Biochemist: The target is V-type ATP synthase subunit E from Levyella massiliensis.

Target sequence: MAQLEQITEQIRKDAKQQAEAIHADAQKKLNEERQQALEEAQKKANAIIEHAKRQKGAIQDRVLAETERKERNACLAAKQDLVRRVFEEAEEKLRHPDPAKVKAILEEYLRENPLEEGGVVELPEGFPALSDASVPVEYASDLVSGFRIRKNGMRENFDFPEIMHYLRQSLEQEVLQAMMEGEE

Starting minibinder: MFSKKQEEKFQKRLEKKMRKELKPKDDDDDGGKSDDLLTDLILLIPEAIIDALMKKIEKKKKKKK

In silico complex, binder last:
């Protein structure tokens, strides 16, 4: 009686312990698999974040560089436009010089460089009469301002717009350079 | 903005450049000074450029649209 009950109780106890061990081992394996999955998910998440950080930095650098380039280009374009407008206004002023001033210049030139036989002074229409009436003069409708002189096989052109046109590229560079030095 | 000193320096630069570009070959010391160049002509063109520059600077300073 007591011996049989002890054997039955031991069998039941052993079965319960084995069932608990199987459950504990299964739980341990499940926890290990979960931990591995979490670690892998964390690695993937970190890689995504790091990639996004590098991409953000690259975009920010590109935008900054583009903005700086656009700013420099706009500044240069504005300076070039100002120079162009300066020369347009200067050329306009030279088309309408003070006639008395031009006359004084011409008469001083003729004193230092007398006309030779067959020399002619070409003047714009409406130019004031010269002090020396013996000077041969021709009026040219294509002459805006200044004067032209033909002497002994040479033609000297003192047409003010033409002189400005001849010098423009060289003088524009000087004006632009002076603006850059004065500003910066 | 240009000071008066800078304006004079700039005008002298332009005058020098014009003399260089318009200078005839040879012989300022041959017999004529300003043989093919007139002092007043050399001053007229830089003066017009300076006046135009100052006018454009003045308009920017007022800042009307």
């Amino acid at each position: 009686m007591a011996q049989l009950e002890q054997i039955t109780e031991q069998i039941r106890k052993d079965a319960k312990q084995q069932a608990e061990a199987i459950h504990a081992d299964a739980q341990k394996k499940l926890n290990e698999e979960r931990q591995q999955a979490l670690e892998e998910a964390q690695k993937k998440a970190n890689a995504i974040i790091e990639h996004a950080k590098r991409q953000k930095g690259a975009i920010q650098d590109r935008v900054l560089a583009e903005t700086e380039r656009k700013e420099r280009n706009a500044c240069l374009a504005a300076k070039q436009d100002l120079v162009r407008r300066v020369f347009e206004e200067a050329e306009e002023k030279l088309r309408h010089p003070d006639p008395a001033k031009v006359k004084a210049i011409l008469e001083e030139y003729l004193r230092e460089n007398p006309l030779e036989e067959g020399g002619v002074v070409e003047l714009p229409e409406g130019f004031p009469a010269l002090s020396d009436a013996s000077v041969p003069v021709e009026y040219a409708s294509d002459l805006v301002s200044g004067f032209r002189i033909r002497k002994n096989g040479m033609r000297e052109n003192f047409d003010f717009p033409e002189i400005m046109h001849y010098l423009r590229q060289s003088l524009e560079q000087e004006v632009l350079q002076a603006m850059m030095e004065g500003e910066e | 903005m240009f000071s008066k000193k800078q304006e004079e320096k700039f005008q002298k630069r332009l005058e020098k450049k014009m003399r260089k570009e318009l200078k005839p070959k040879d012989d300022d010391d041959d017999g004529g000074k300003s043989d093919d160049l007139l002092t007043d002509l050399i001053l007229l063109i830089p003066e017009a450029i300076i006046d135009a520059l100052m006018k454009k600077i003045e308009k920017k300073k007022k800042k009307k649209k």

Structural biologist: All structures and binding effects here are predictions, made by evaluating modelled interfaces rather than by measurement.

Biochemist: The starting binder has no reliable pose, so its I45 and K56 have no defined contacts. Following I45F and K56V, how does it compare?

Structural biologist: It is predicted to bind better and becomes the running best. Binder F45 nestles among target L94, F160, I163 and M164, and V56 against target R85 and V86. Added hydrophobic contact probably anchors the second helix, though neither substitution is tested alone.

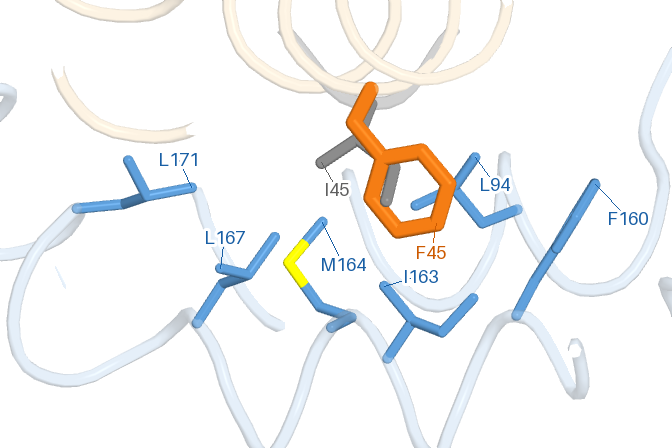
I45F beside target L94, F160, I163 and M164, with the old side chain gray, the new one orange and the target blue. Dashes in these pictures mark polar contacts in a single prediction; the text counts only contacts that most of the models share.

Biochemist: Binder R13 forms salt bridges with target E174 and E181, while V56 touches R85 and V86. Evaluate R13F with V56S: better, worse or equivalent?

Structural biologist: Far worse in the prediction, with no dependable pose. Losing charge pairing, hydrophobic contact or both could be responsible.

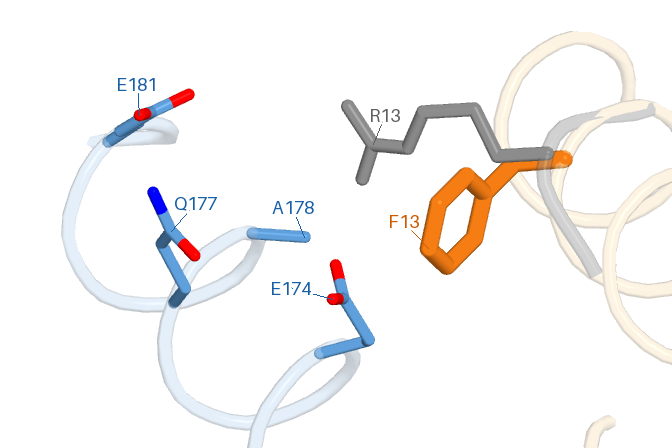
R13F near target E174 and E181.

Biochemist: Binder E21 contacts target Y166, L167 and S170, L41 touches F160, and A48 touches L94. Would E21W, L41I and A48R make the binder better?

Structural biologist: Probably not; it looks far worse, and the model cannot place it confidently. Tryptophan or arginine may crowd the interface, but the culprit is uncertain.

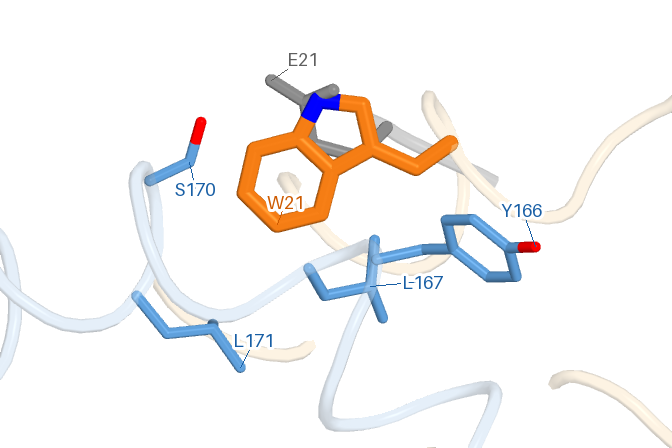
E21W near target Y166, L167 and S170.

Biochemist: Binder R13 pairs with target E174 and E181, D36 sits near the like-charged E112, and K61 has no stable partner. Would R13S, D36P and K61D hurt its grip?

Structural biologist: No, the predicted grip improves, making this the running best. P36 rests on target E108 and E112, S13 only grazes E174, and D61 stays free. Relieving repulsion may help, and the R13 salt bridges appear dispensable.

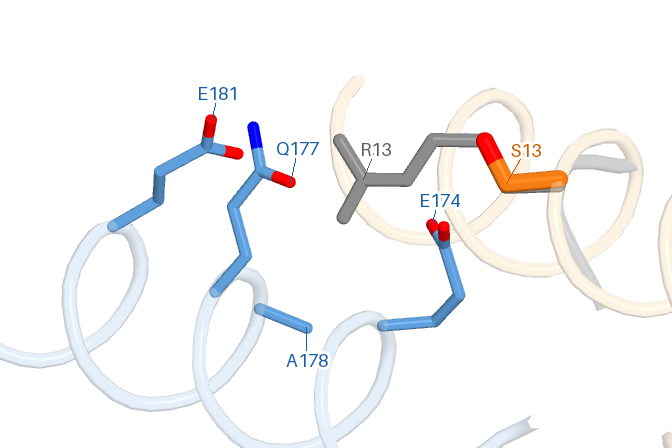
R13S near target E174 and E181.

Biochemist: Binder M1 makes a backbone hydrogen bond with target G182, A52 lies against V86, E89 and A90, and K60 touches L82 and pairs with E183. Are M1H, A52H and K60S likely to strengthen binding?

Structural biologist: No, they probably weaken it greatly, leaving no convincing pose. Histidine may not fit where alanine meets the target helix, though the other substitutions could contribute.

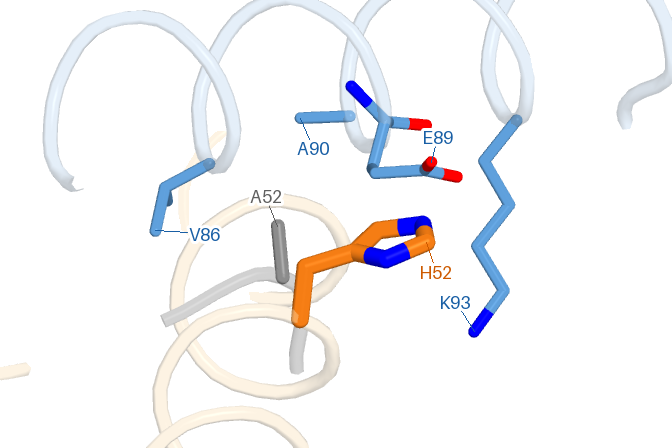
A52H near target V86, E89 and A90.

Biochemist: Binder F10 touches target E174, V175 and A178, and D40 touches I105. Following F10L and D40L, how does binding compare with the running best?

Structural biologist: It is predicted to be better, so both carry forward. L10 keeps target V175 and A178, while L40 keeps I105, plausibly a better neighbour for leucine than for a carboxylate. Binder I49 also gains target F87 and L171.

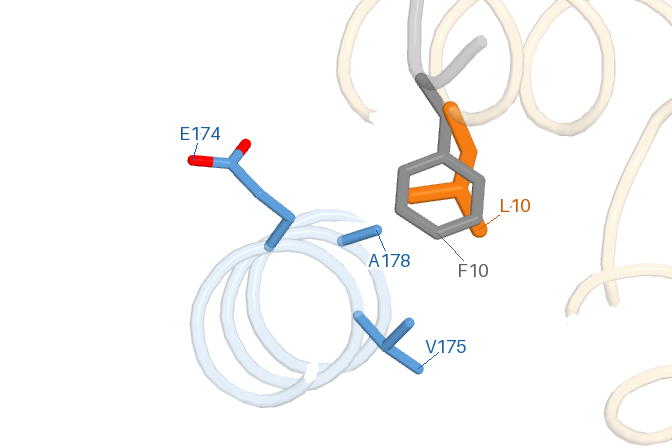
F10L beside target E174, V175 and A178.

Biochemist: Binder E21 touches target L167 and hydrogen-bonds to S170, D26 has no regular partner, and K55 pairs with E89. What is your evaluation of E21M, D26Y and K55E?

Structural biologist: A better binder by prediction, and the new running best. M21 lies along target Y166, L167 and S170. Y26 meets F158 and hydrogen-bonds to the N157 backbone. E55 pairs with K93, despite nearby E89. Broader nonpolar coverage may explain the gain.

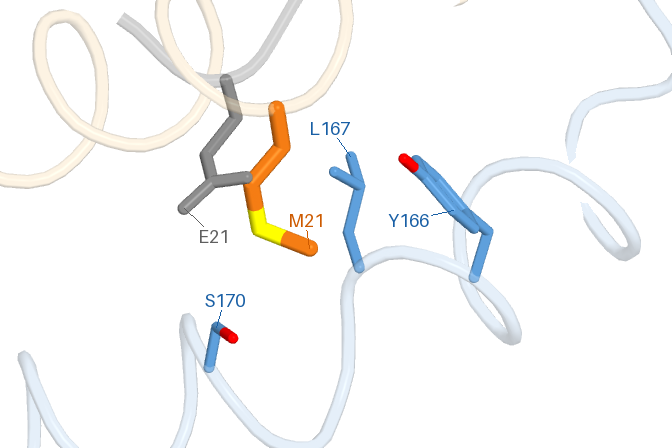
E21M beside target Y166, L167 and S170.

Biochemist: Binder S13 hydrogen-bonds to target E174, S34 is unengaged, L37 touches Y109, F147 and F158, and K60 touches L82. Would S13K, S34N, L37M and K60V improve it?

Structural biologist: Probably, yes; this variant becomes the running best. K13 pairs with target E181, N34 hydrogen-bonds to N113, and M37 spans I105, E108, Y109 and F158. V60 just brushes L82 and R85. The added polar links and methionine's flexibility could each help.

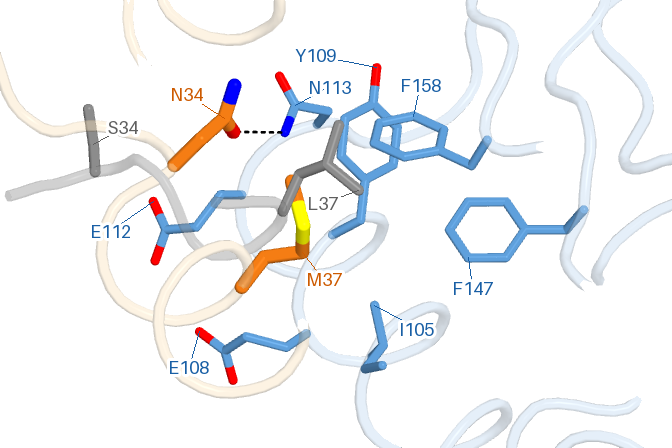
L37M and S34N near target I105, Y109, N113 and F158.

Biochemist: Binder I49 sits against target F87 and M164, while I50 and I57 make no lasting contact. Would I49L, I50V and I57K hurt the grip?

Structural biologist: Yes, predicted binding weakens sharply. L49 keeps those partners and adds target A90, V50 stays free, and K57 skims M179, G182 and E183. Binder F2 and L10 lose target M179 and V175, hinting at a shift, but the contacts hardly explain so large a drop.

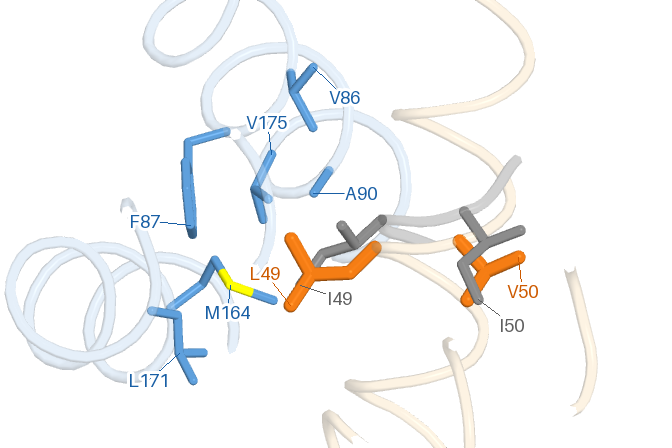
I49L and I50V near target F87, A90 and M164.

Biochemist: Binder M21 covers target Y166, L167 and S170, and V56 touches R85 and V86. Are M21L and V56D likely to strengthen binding?

Structural biologist: No, they probably weaken it. L21 retains its backbone hydrogen bond to target Y166 but packs only against L167. D56 touches L82 and V86 and approaches the like-charged E89. Shorter reach and repulsion are both plausible causes.

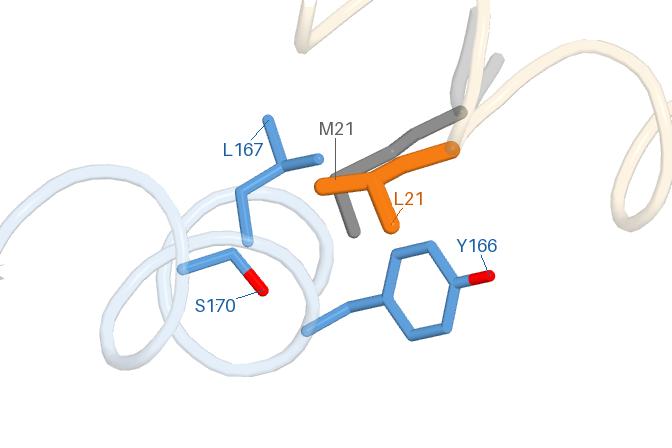
M21L beside target Y166, L167 and S170.

Biochemist: Neither K9 nor I57 of the binder holds a steady target contact. How does a variant with K9R and I57K compare?

Structural biologist: It is expected to bind comparably, so the running best stands. Neither new side chain engages the target, which probably explains the indifference.

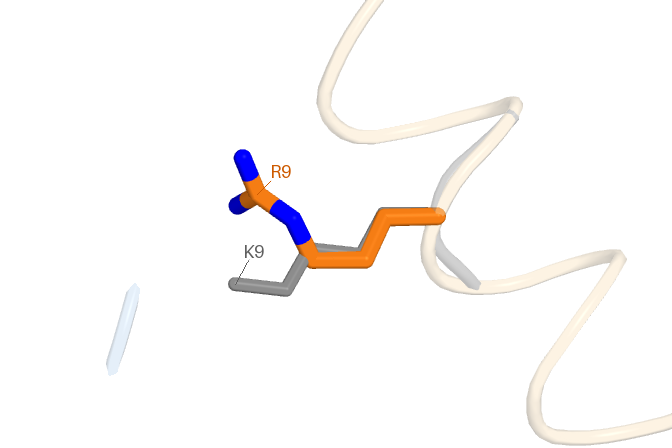
K9R, with no target residue close enough to draw.

Biochemist: Binder M18 touches target L167 and L171; Y26 touches N157, F158 and I163; A52 touches V86, E89, A90 and K93; and V56 touches R85 and V86. Evaluate M18W, Y26E, A52R and V56L.

Structural biologist: A much worse binder in the model, without a credible pose. Enlarging interface residues while removing an aromatic may spoil the fit. Both variants with a bigger residue at 52 fare badly, though neither isolates it.

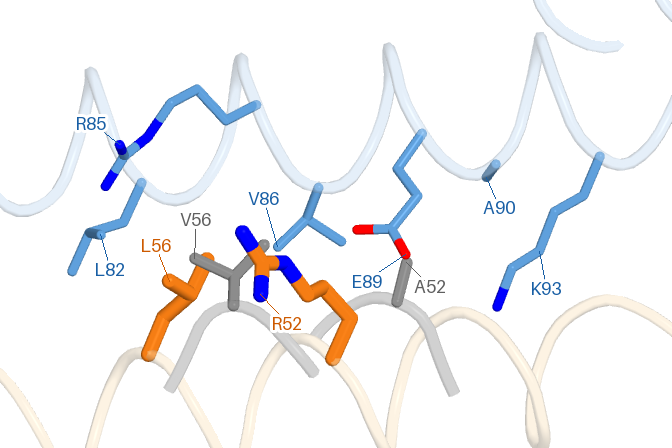
A52R and V56L near target R85, V86, E89 and A90.

Biochemist: Binder I57 and K65 have no consistent target partners. Would I57K with K65Q make the binder better?

Structural biologist: Probably not; it looks unchanged and is not kept. Both remain unengaged. With I57K tolerated again, the earlier drop more likely involves I49L or I50V.

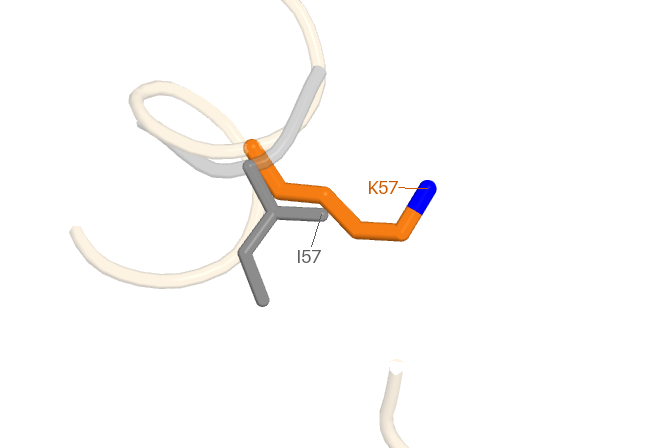
I57K, with no target residue within drawing range.

Biochemist: Binder M21 lies on target Y166, L167 and S170, N34 hydrogen-bonds to N113, and F45 sits among L94, F160, I163 and M164. Would M21K, N34G and F45H hurt the grip?

Structural biologist: Yes, predicted binding falls steeply and the pose becomes uncertain. Polar histidine probably suits that hydrophobic pocket poorly, although the other substitutions may share the blame.

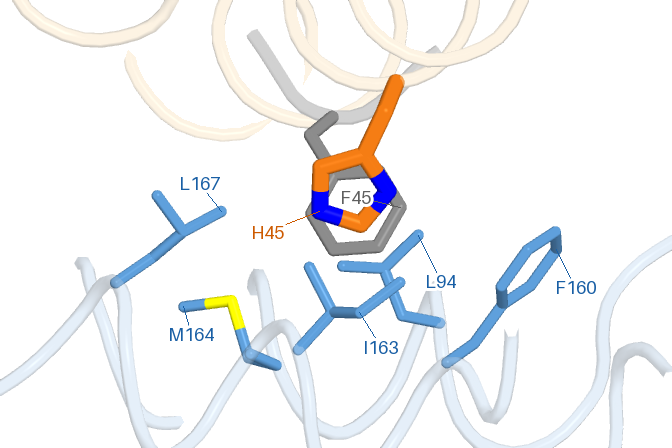
F45H near target L94, F160, I163 and M164.

Biochemist: Binder M18 touches target L167 and L171, and L40 touches A104, I105 and E108. Are M18V and L40R likely to strengthen binding?

Structural biologist: No, they are probably neutral, and neither is kept. V18 retains both leucines, and R40 still meets target A104 and I105, perhaps through its aliphatic stem.

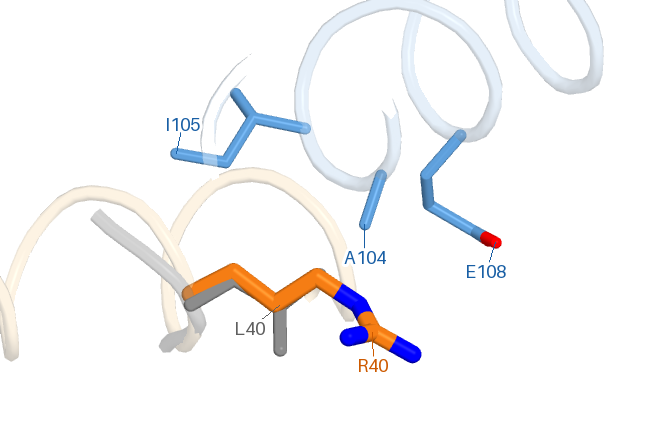
L40R beside target A104, I105 and E108.

Biochemist: Which design is best overall?

Structural biologist: The variant that adds S13K, S34N, L37M and K60V to the earlier gains. It has a confident modelled interface and is predicted to bind far better than the start.

Final sequence: MFSKKQEEKLQKKLEKKMRKMLKPKYDDDDGGKNDPMLTLLILLFPEAIIDALMEVIEKVDKKKK

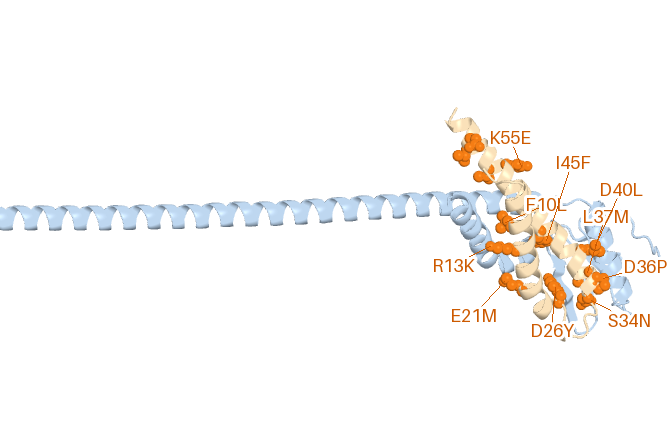
The final complex, with the target pale blue, the binder pale orange and side chains differing from the start as orange spheres.

Biochemist: What does this target want from a binder?

Structural biologist: The predictions favor broad hydrophobic contact from both helices, although the substitutions come in groups, so individual preferences are inferences. On the second helix, that means phenylalanine at 45 for target L94, F160, I163 and M164, isoleucine at 49 for F87, small alanines at 48 and 52, valine at 56 for V86, and methionine at 37 for I105 and Y109.

On the first helix, they favor aliphatic side chains at 10, 14 and 18 along target L167 to A178, methionine at 21 for Y166 and L167, and tyrosine at 26 for F158. Binder K13, K17, E47 and E55 add salt bridges to target E181, E174, K101 and K93, respectively.

Binder positions 9, 57 and 65 look tolerant, and 18 and 40 allow some variation. The predictions discourage bulk at 48 and 52, polar residues at 45 and 56, and an acid at 36 beside target E112.